# Reshaping a minibinder against a Campylobacterota PH domain-containing protein

Our target was a PH domain-containing protein from Campylobacterota, possibly just one domain of it.

Target sequence: MKSWIDAFTVAVVEANASAIGTLISTMPEFETKEERIHARALIEEALHLMENEKSKTWETMQKIKQTRTFLTGSLNQNNCEYRG

The site was largely helical, with hydrophobic side chains set among charged ones. We began with a 94-residue minibinder that faced it mainly through its second and third helices and its tail.

Starting binder: MKKIKIKELEELKKELKDLKKEVKDLGDEELKEFVKDFSEFIEDAIEFYHEFPDDESFIEIIIQFVKQIIYYVRIYLKIKKKLEKPEKGLEKPD

Co-folded model of the target and the binder:
């Protein structure tokens, strides 16, 4: 039999963002303080996973920006050096 | 067909506007900076597509990338909300 804590642990281990999102929305009321502490620790681990995805995504955005003309467009707006 | 891609990006930008408001309430400076940079990225993509409308495969890649980011940000916000909002499931017994 699987509890919410077991299911969430699997989602975190598998880095399954969809499962994490679903399980977060359906979190039960835990009867013991130890369950609440355990659940909090797992949710903090899930946050760490999402922060890692954020960092990777930010790097990808910067690469796309540098590869295409996004940087050139931004430079024209910022510099104004060649107005005339 | 190309106006459909622009319209889709504009709708995603509008959705991000709502996310920016939620992010401001959280006080998470790294997330605020990320969402700000993401907003500028979408604006630059729209501008680029207006100048180069024939690059259809590139703009589709951007649209899918933007959708994935918004999805992850929504999950991230759900997690932050659970951790910062006192609820019986994550608090000490009274």
């Amino acid at each position: 039999m699987k509890s919410w804590i077991d299911a969430f642990t699997v989602a975190v281990v598998e880095a399954n963002a969809s499962a994490i999102g679903t399980l977060i929305s359906t979190m039960p009321e835990f009867e013991t303080k130890e369950e609440r502490i355990h659940a909090r620790a797992l949710i903090e681990e899930a946050l760490h996973l999402m922060e890692n995805e954020k960092s990777k995504t930010w790097e990808t955005m910067q690469k796309i920006k540098q590869t295409r003309t996004f940087l050139t467009g931004s430079l024209n707006q910022n510099n104004c050096e060649y107005r005339g | 067909m190309k106006k459909i891609k622009i319209k889709e990006l504009e709708e995603l930008k509008k959705e991000l506007k709502d996310l920016k408001k939620e992010v401001k309430d959280l006080g998470d400076e790294e997330l605020k900076e990320f969402v700000k940079d993401f907003s500028e990225f979408i604006e630059d993509a729209i501008e680029f597509y207006h100048e180069f409308p024939d690059d259809e495969s590139f703009i589709e890649i951007i649209i899918q990338f933007v959708k994935q980011i918004i999805y992850y940000v929504r999950i991230y916000l759900k997690i932050k909300k659970k951790l910062e909002k006192p609820e019986k499931g994550l608090e000490k017994p009274d």

Every structure and outcome here came from a model's prediction, not from an experiment. All mutations were in the binder, and each design was compared with the baseline, the best design up to that point.

## Design 1: p.Ala45Met and p.Leu90Val

With p.Ala45Met and p.Leu90Val, the binder's predicted hold on the target was essentially unchanged. Met45 reached target Ile64 and Arg68, where alanine had made no steady contact. In the tail, the shorter Val90 kept target Met27, Ala39 and Arg40 but lost Ile43. The baseline stayed.

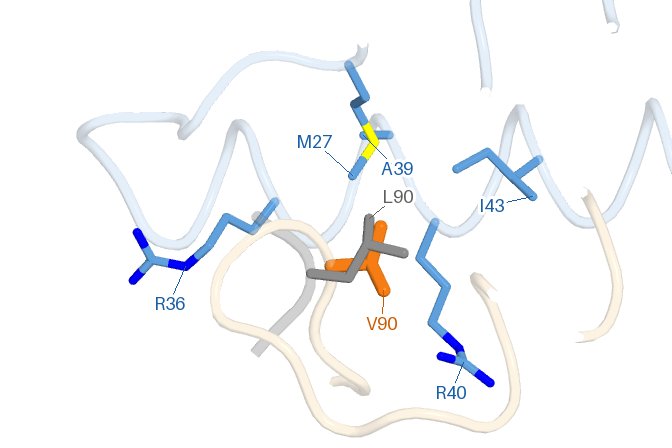
Here is p.Leu90Val near target Met27, Ala39, Arg40 and Ile43, with the old side chain gray, the new one orange and target residues blue. Only one of the repeated predictions is pictured each time, with dashes for its possible hydrogen bonds; a bond that most other predictions lack is treated as absent in the text.

## Design 2: p.Leu31Glu and p.Glu33Trp

After p.Leu31Glu and p.Glu33Trp, the binder showed a loss in predicted affinity. Glu31 formed a salt bridge with target Lys54, which leucine had only grazed. But Trp33 lost the contact glutamate had made with target Trp58, and packing slipped elsewhere, perhaps outweighing the new bridge.

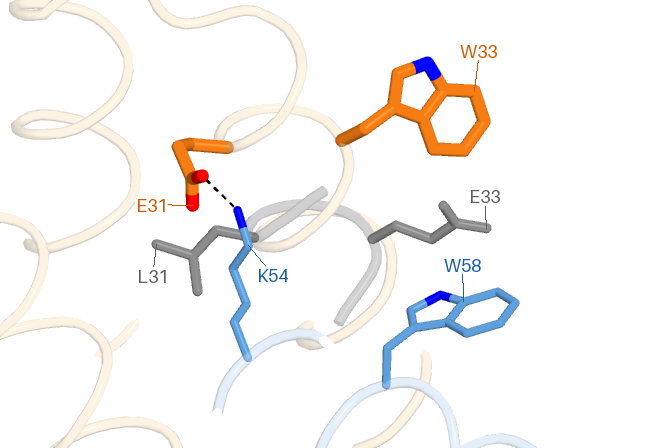
These are p.Leu31Glu and p.Glu33Trp beside target Lys54 and Trp58.

## Design 3: p.Phe34Lys and p.Leu90Phe

Together, p.Phe34Lys and p.Leu90Phe badly hurt modelled binding. Phe34 had lain against target Lys54, Thr57, Trp58 and Met61. The binder now docked differently, with Lys34 pairing with target Glu51 and Phe90 finding no steady partner. Losing two hydrophobic contact points may have unseated it.

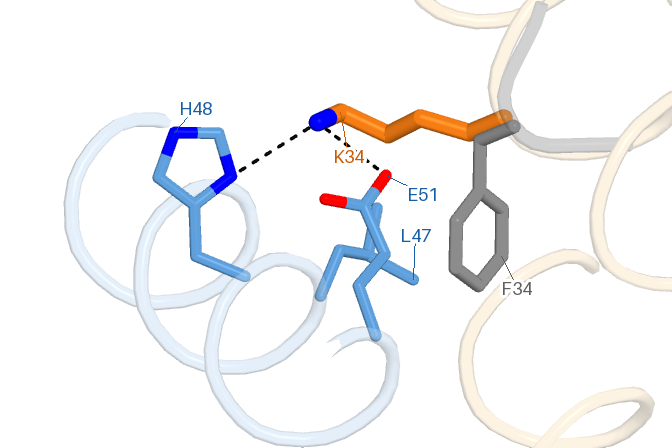
With the old binder laid onto the new pose, p.Phe34Lys appears near target Leu47, His48 and Glu51.

## Design 4: p.Glu30Tyr and p.Leu83Lys

Following p.Glu30Tyr and p.Leu83Lys, the complex showed severely impaired predicted binding. The pose changed, and binder position 30 traded its salt bridge with target Lys54 for contacts with Leu47 and His48. Leu83 had covered target Arg40, Ile43, Glu44 and Leu47, whereas Lys83 sat near Arg40, a probable repulsion.

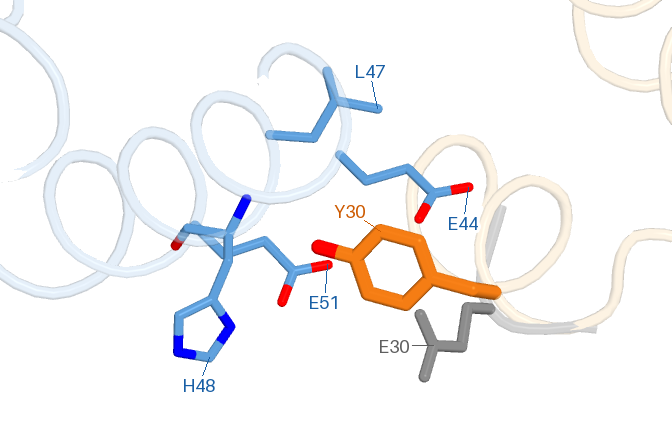
Here p.Glu30Tyr appears near target Leu47 and His48, with the old binder laid onto the new pose.

## Design 5: p.Ile69Leu and p.Ile79Met

With p.Ile69Leu and p.Ile79Met, the predicted hold loosened greatly. Ile69 had touched target Thr57, and Ile79 had occupied a hydrophobic pocket lined by target Ile20, Ile24, Ala46 and Leu47. The new placement was too uncertain for its contacts to explain anything.

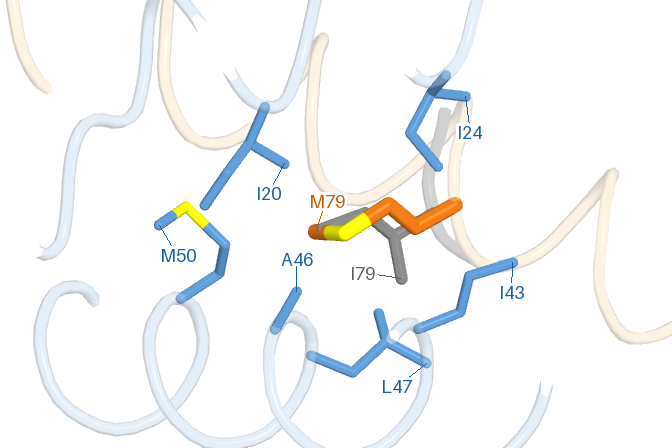
This is p.Ile79Met with target Ile20, Ile24, Ala46 and Leu47.

## Design 6: p.Phe41Asn and p.Phe52His

After p.Phe41Asn and p.Phe52His, the binder gained predicted affinity. Phe41, in the second helix, had packed against target Met61 and Ile64. Asn41 touched target Trp58 and Met61 and hydrogen-bonded to Gln62 and Lys65, so an amide may have suited this partly polar edge. His52, in a loop previously without steady contact there, just brushed target Thr72. Both mutations entered the baseline.

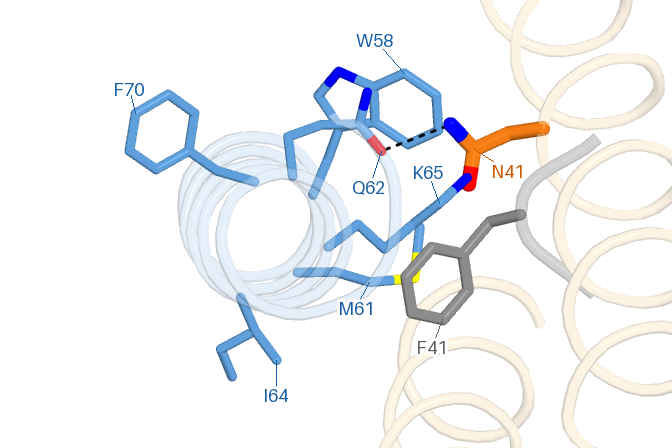
Here p.Phe41Asn faces target Trp58, Met61, Gln62 and Lys65.

## Design 7: p.Phe38Val and p.Pro93Ala

The pair p.Phe38Val and p.Pro93Ala helped modelled binding. Val38 kept phenylalanine's contact with target Trp58 but gave up Met61, which binder Val66 picked up. Less bulk may have let the helices settle, although Asn41 lost its bond to target Gln62. Ala93 grazed target Ile37, where proline had no steady partner. Both were carried forward.

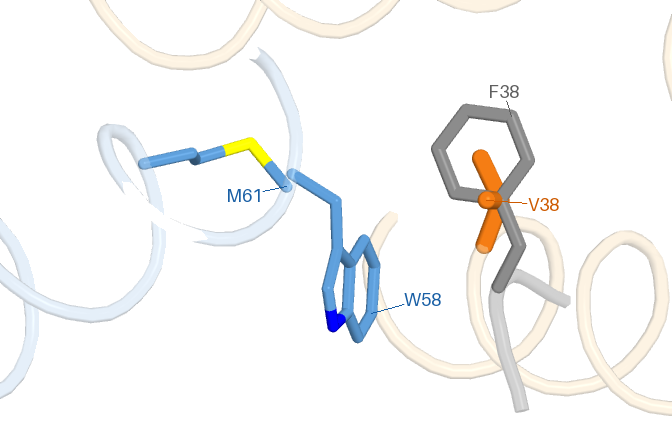
This is p.Phe38Val beside target Trp58 and Met61.

## Design 8: p.Ala45Asn and p.Ile79Leu

Following p.Ala45Asn and p.Ile79Leu, the complex showed improved predicted binding. Unlike alanine, Asn45 hydrogen-bonded to target Arg68, and binder Tyr49 joined it, while binder Asp55 lost its salt bridge there. Leu79 touched the same pocket residues as isoleucine, by now including target Ile43. Either the polar bonds or a subtly better fit could have been responsible. This became the baseline.

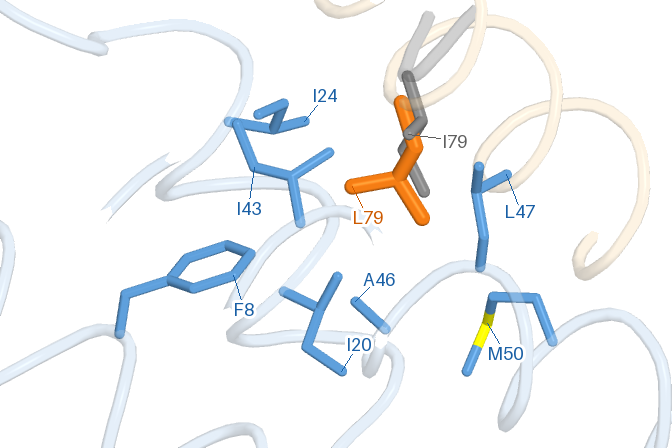
Here p.Ile79Leu sits among target Ile20, Ile24, Ile43, Ala46 and Leu47.

## Design 9: p.Ile62Val and p.Leu83Arg

With p.Ile62Val and p.Leu83Arg, the predicted hold loosened. Val62 scarcely reached target Ile64, which isoleucine had packed against. Arg83 formed a salt bridge with target Glu44 but lost leucine's contact with Arg40. The added charge apparently did not repay the lost packing.

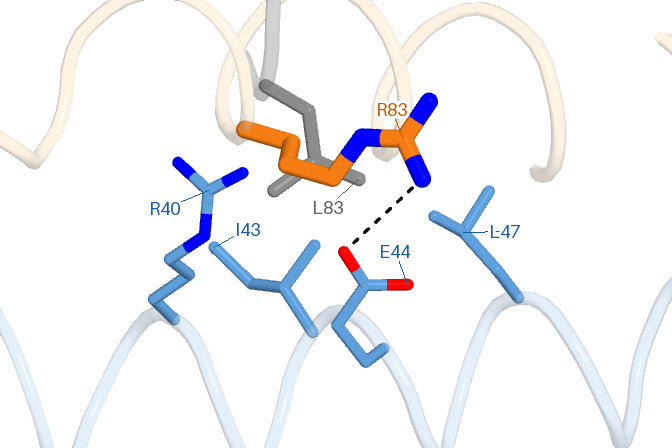
This is p.Leu83Arg near target Arg40, Ile43, Glu44 and Leu47.

## Design 10: p.Phe34His and p.Pro86Leu

After p.Phe34His and p.Pro86Leu, predicted affinity was about level with the baseline, which stayed. His34 preserved the ring's contacts with target Lys54 and Trp58. Leu86, unlike proline, settled against target Met27, Phe30, Arg36, Ala39 and Arg40, but binder Leu90 lost Met27, so the tail may simply have traded contacts.

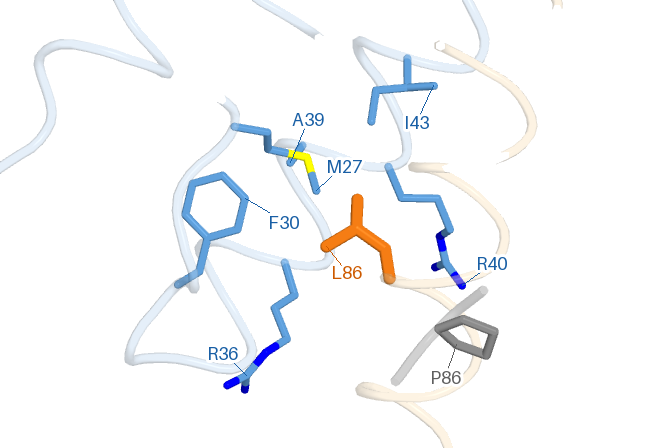
Here p.Pro86Leu lies by target Met27, Phe30, Arg36, Ala39 and Arg40.

## Design 11: p.Asn41Met and p.Leu79Phe

Combining p.Asn41Met and p.Leu79Phe sharply hurt modelled binding. Met41 added target Met61 to its Trp58 contact, and Phe79 reached beyond leucine's partners to target Phe8. Yet binder Ile75, Tyr76 and Lys80 each lost packing, as though the ring had wedged the third helix outward.

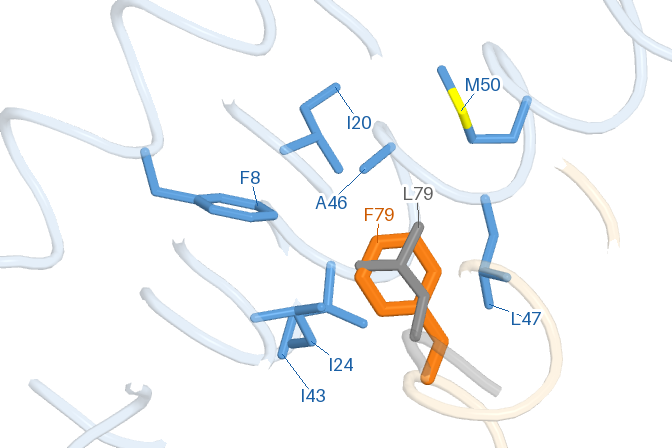
This is p.Leu79Phe among target Phe8, Ile20, Ile24, Ile43 and Leu47.

## Design 12: p.Asn45Lys and p.Phe58Leu

Following p.Asn45Lys and p.Phe58Leu, the complex showed impaired predicted binding. Lys45 gave up the hydrogen bond to target Arg68 and sat near the like-charged target Lys65. The binder's Phe58 had spanned target Ile64, Thr67, Arg68 and Leu71, while leucine only skimmed the surface. Either change could have been costly.

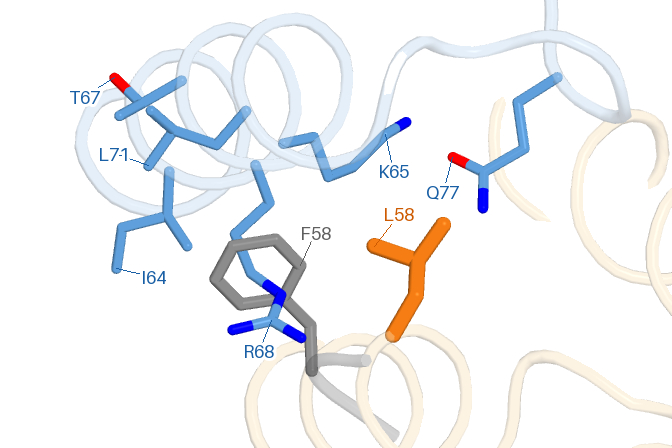
Here is p.Phe58Leu near target Ile64, Thr67, Arg68 and Leu71.

## Design 13: p.Lys78Ile and p.Lys92Asp

With p.Lys78Ile and p.Lys92Asp, the predicted hold weakened. Ile78 still touched target Ile24 but could not make lysine's hydrogen bond to Ser25. Binder position 92 left target Arg40 for a salt bridge with Arg36. Hydrogen bonds also vanished elsewhere, and the bridge seemingly could not compensate.

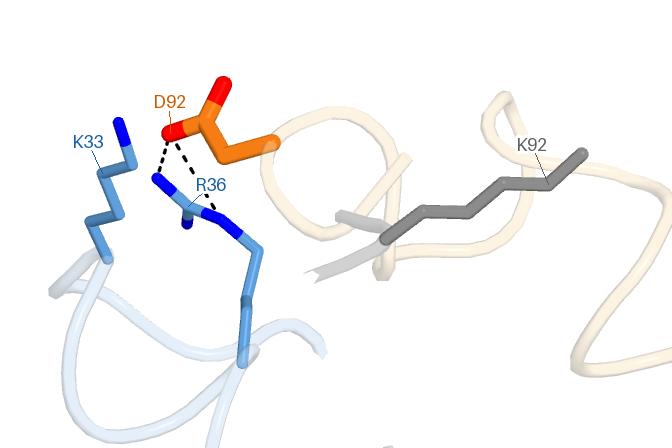
With the old binder laid onto the new pose, p.Lys92Asp appears near target Lys33 and Arg36.

## Design 14: p.Lys88Ile and p.Ala93Glu

After p.Lys88Ile and p.Ala93Glu, the binder lost predicted affinity. Ile88 packed against target Met27, which lysine had only brushed, while position 93 had no steady contact before or after. Binder Leu90 lost target Met27 and binder Glu91 lost target Lys33, suggesting a disturbed tail.

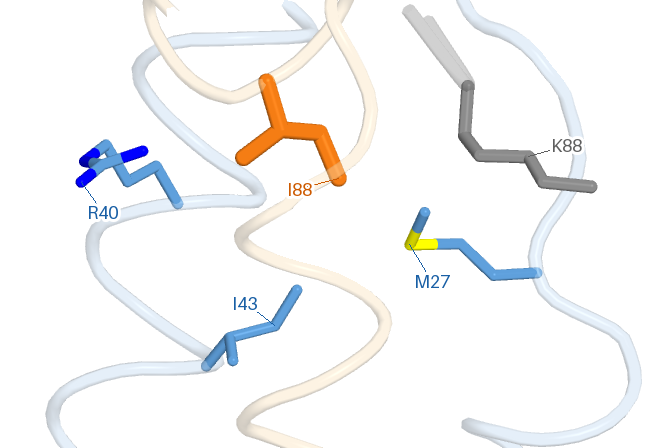
Here p.Lys88Ile appears by target Met27, Arg40 and Ile43, with the old binder laid onto the new pose.

## Design 15: p.Phe48Tyr and p.Leu79Phe

Together, p.Phe48Tyr and p.Leu79Phe greatly hurt modelled binding. Tyr48 lay against target Arg68 just as phenylalanine had. Phe79 again reached target Phe8, and binder Ile75 and Tyr76 again lost packing. Seeing this with two different companion mutations pointed toward crowding in the pocket.

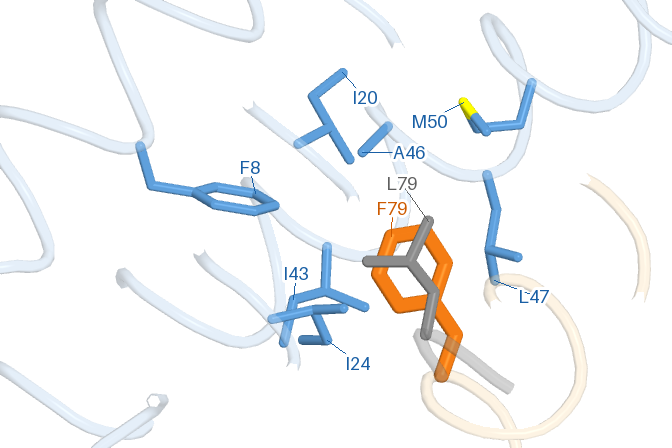
This is p.Leu79Phe with target Phe8, Ile20, Ile24, Ala46 and Leu47.

## Design 16: p.Phe65Met and p.Leu79Glu

Following p.Phe65Met and p.Leu79Glu, the complex showed drastically impaired predicted binding. Phe65 had covered target Thr57, Thr60, Met61 and Ile64. In a new pose, Met65 took over the pocket, and Glu79 left it to pair with target Arg36, plausibly because burying a charge is expensive.

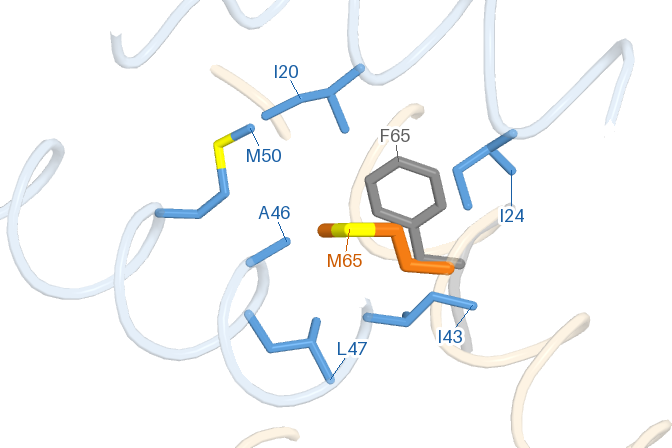
With the old binder laid onto the new pose, p.Phe65Met appears among target Ile24, Ile43, Ala46 and Leu47.

## Design 17: p.Ile75Lys and p.Glu91Asp

With p.Ile75Lys and p.Glu91Asp, the predicted hold loosened greatly. Lys75 kept isoleucine's partners, target Ala17, Gly21 and Met50, and Asp91 kept the salt bridge to target Arg36. The contacts alone did not explain the drop, though a charge on that nonpolar patch was the likelier cause.

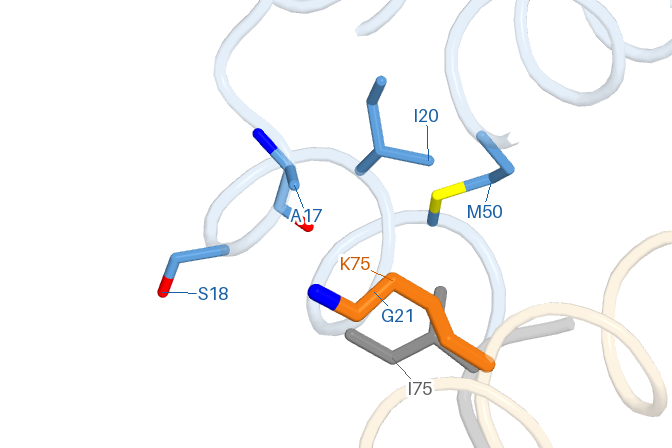
Here p.Ile75Lys faces target Ala17, Gly21 and Met50.

## Design 18: p.Asn45Thr and p.Ile69Ala

After p.Asn45Thr and p.Ile69Ala, predicted affinity fell below the baseline. Thr45 preserved the hydrogen bond to target Arg68. Ile69 had packed against target Thr57 and Trp58, but alanine barely reached Thr57. Binder Asp37, Val38 and Asn41 also lost packing on that tryptophan, suggesting a loosened cluster.

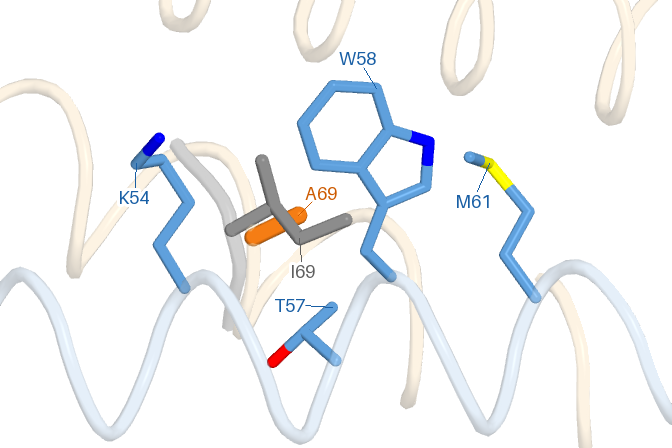
This is p.Ile69Ala near target Thr57 and Trp58.

## Design 19: p.Phe34Leu and p.Leu90Lys

The pair p.Phe34Leu and p.Leu90Lys severely hurt modelled binding. Leu34 retained target Lys54 and Trp58. Lys90, however, lost leucine's grip on target Met27, Ala39 and Ile43, and binder Glu91 lost packing too. A positive charge may have pushed the tail away from this arginine-flanked patch.

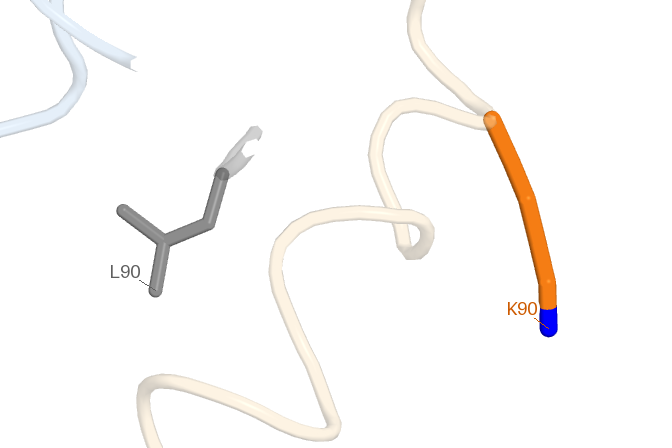
Here is p.Leu90Lys with the old binder laid onto the new pose and no target residue close enough to draw.

## What this target wanted

The best overall was design 8, carrying p.Phe38Val, p.Phe41Asn, p.Ala45Asn, p.Phe52His, p.Ile79Leu and p.Pro93Ala. Its predicted binding was far better than the start's, and its interface was modelled with confidence.

Final binder: MKKIKIKELEELKKELKDLKKEVKDLGDEELKEFVKDVSENIEDNIEFYHEHPDDESFIEIIIQFVKQIIYYVRIYLKLKKKLEKPEKGLEKAD

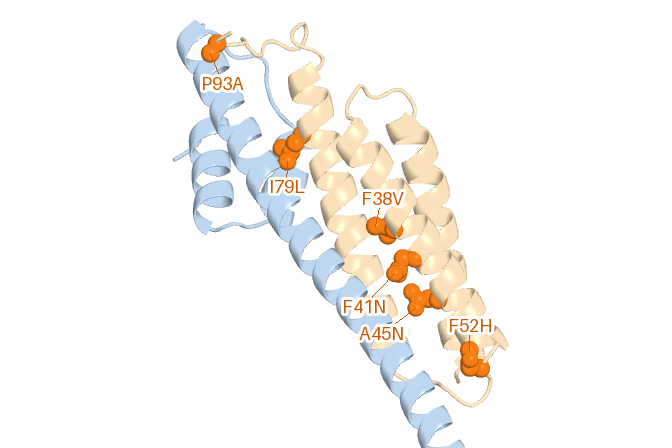
The whole final complex has the target in pale blue, the binder in pale orange and the side chains that differ from the start as orange spheres.

Because mutations came in pairs, each position's role remained an inference. The predictions favored a hydrophobic stripe along the binder's third helix: Phe65 and Ile69 around target Thr57, Ile75 against target Met50, Leu79 in the pocket of target Ile20, Ile24, Ile43, Ala46 and Leu47, and Leu83 beside it. Binder Ile62 and the loop's Phe58 extended that stripe over target Ile64. In the tail, they favored leucine or valine at position 90.

Along the binder's second helix, they favored a ring at 34, a smaller side chain at 38, and neutral polar groups at 41 and 45, the latter bonding to target Arg68. They disfavored phenylalanine at 79 or 90, trimming 58, 62 or 69, and charges at 75, 79, 83 or 90. A new salt bridge never rescued the predicted binding of a design that gave up packing to get it.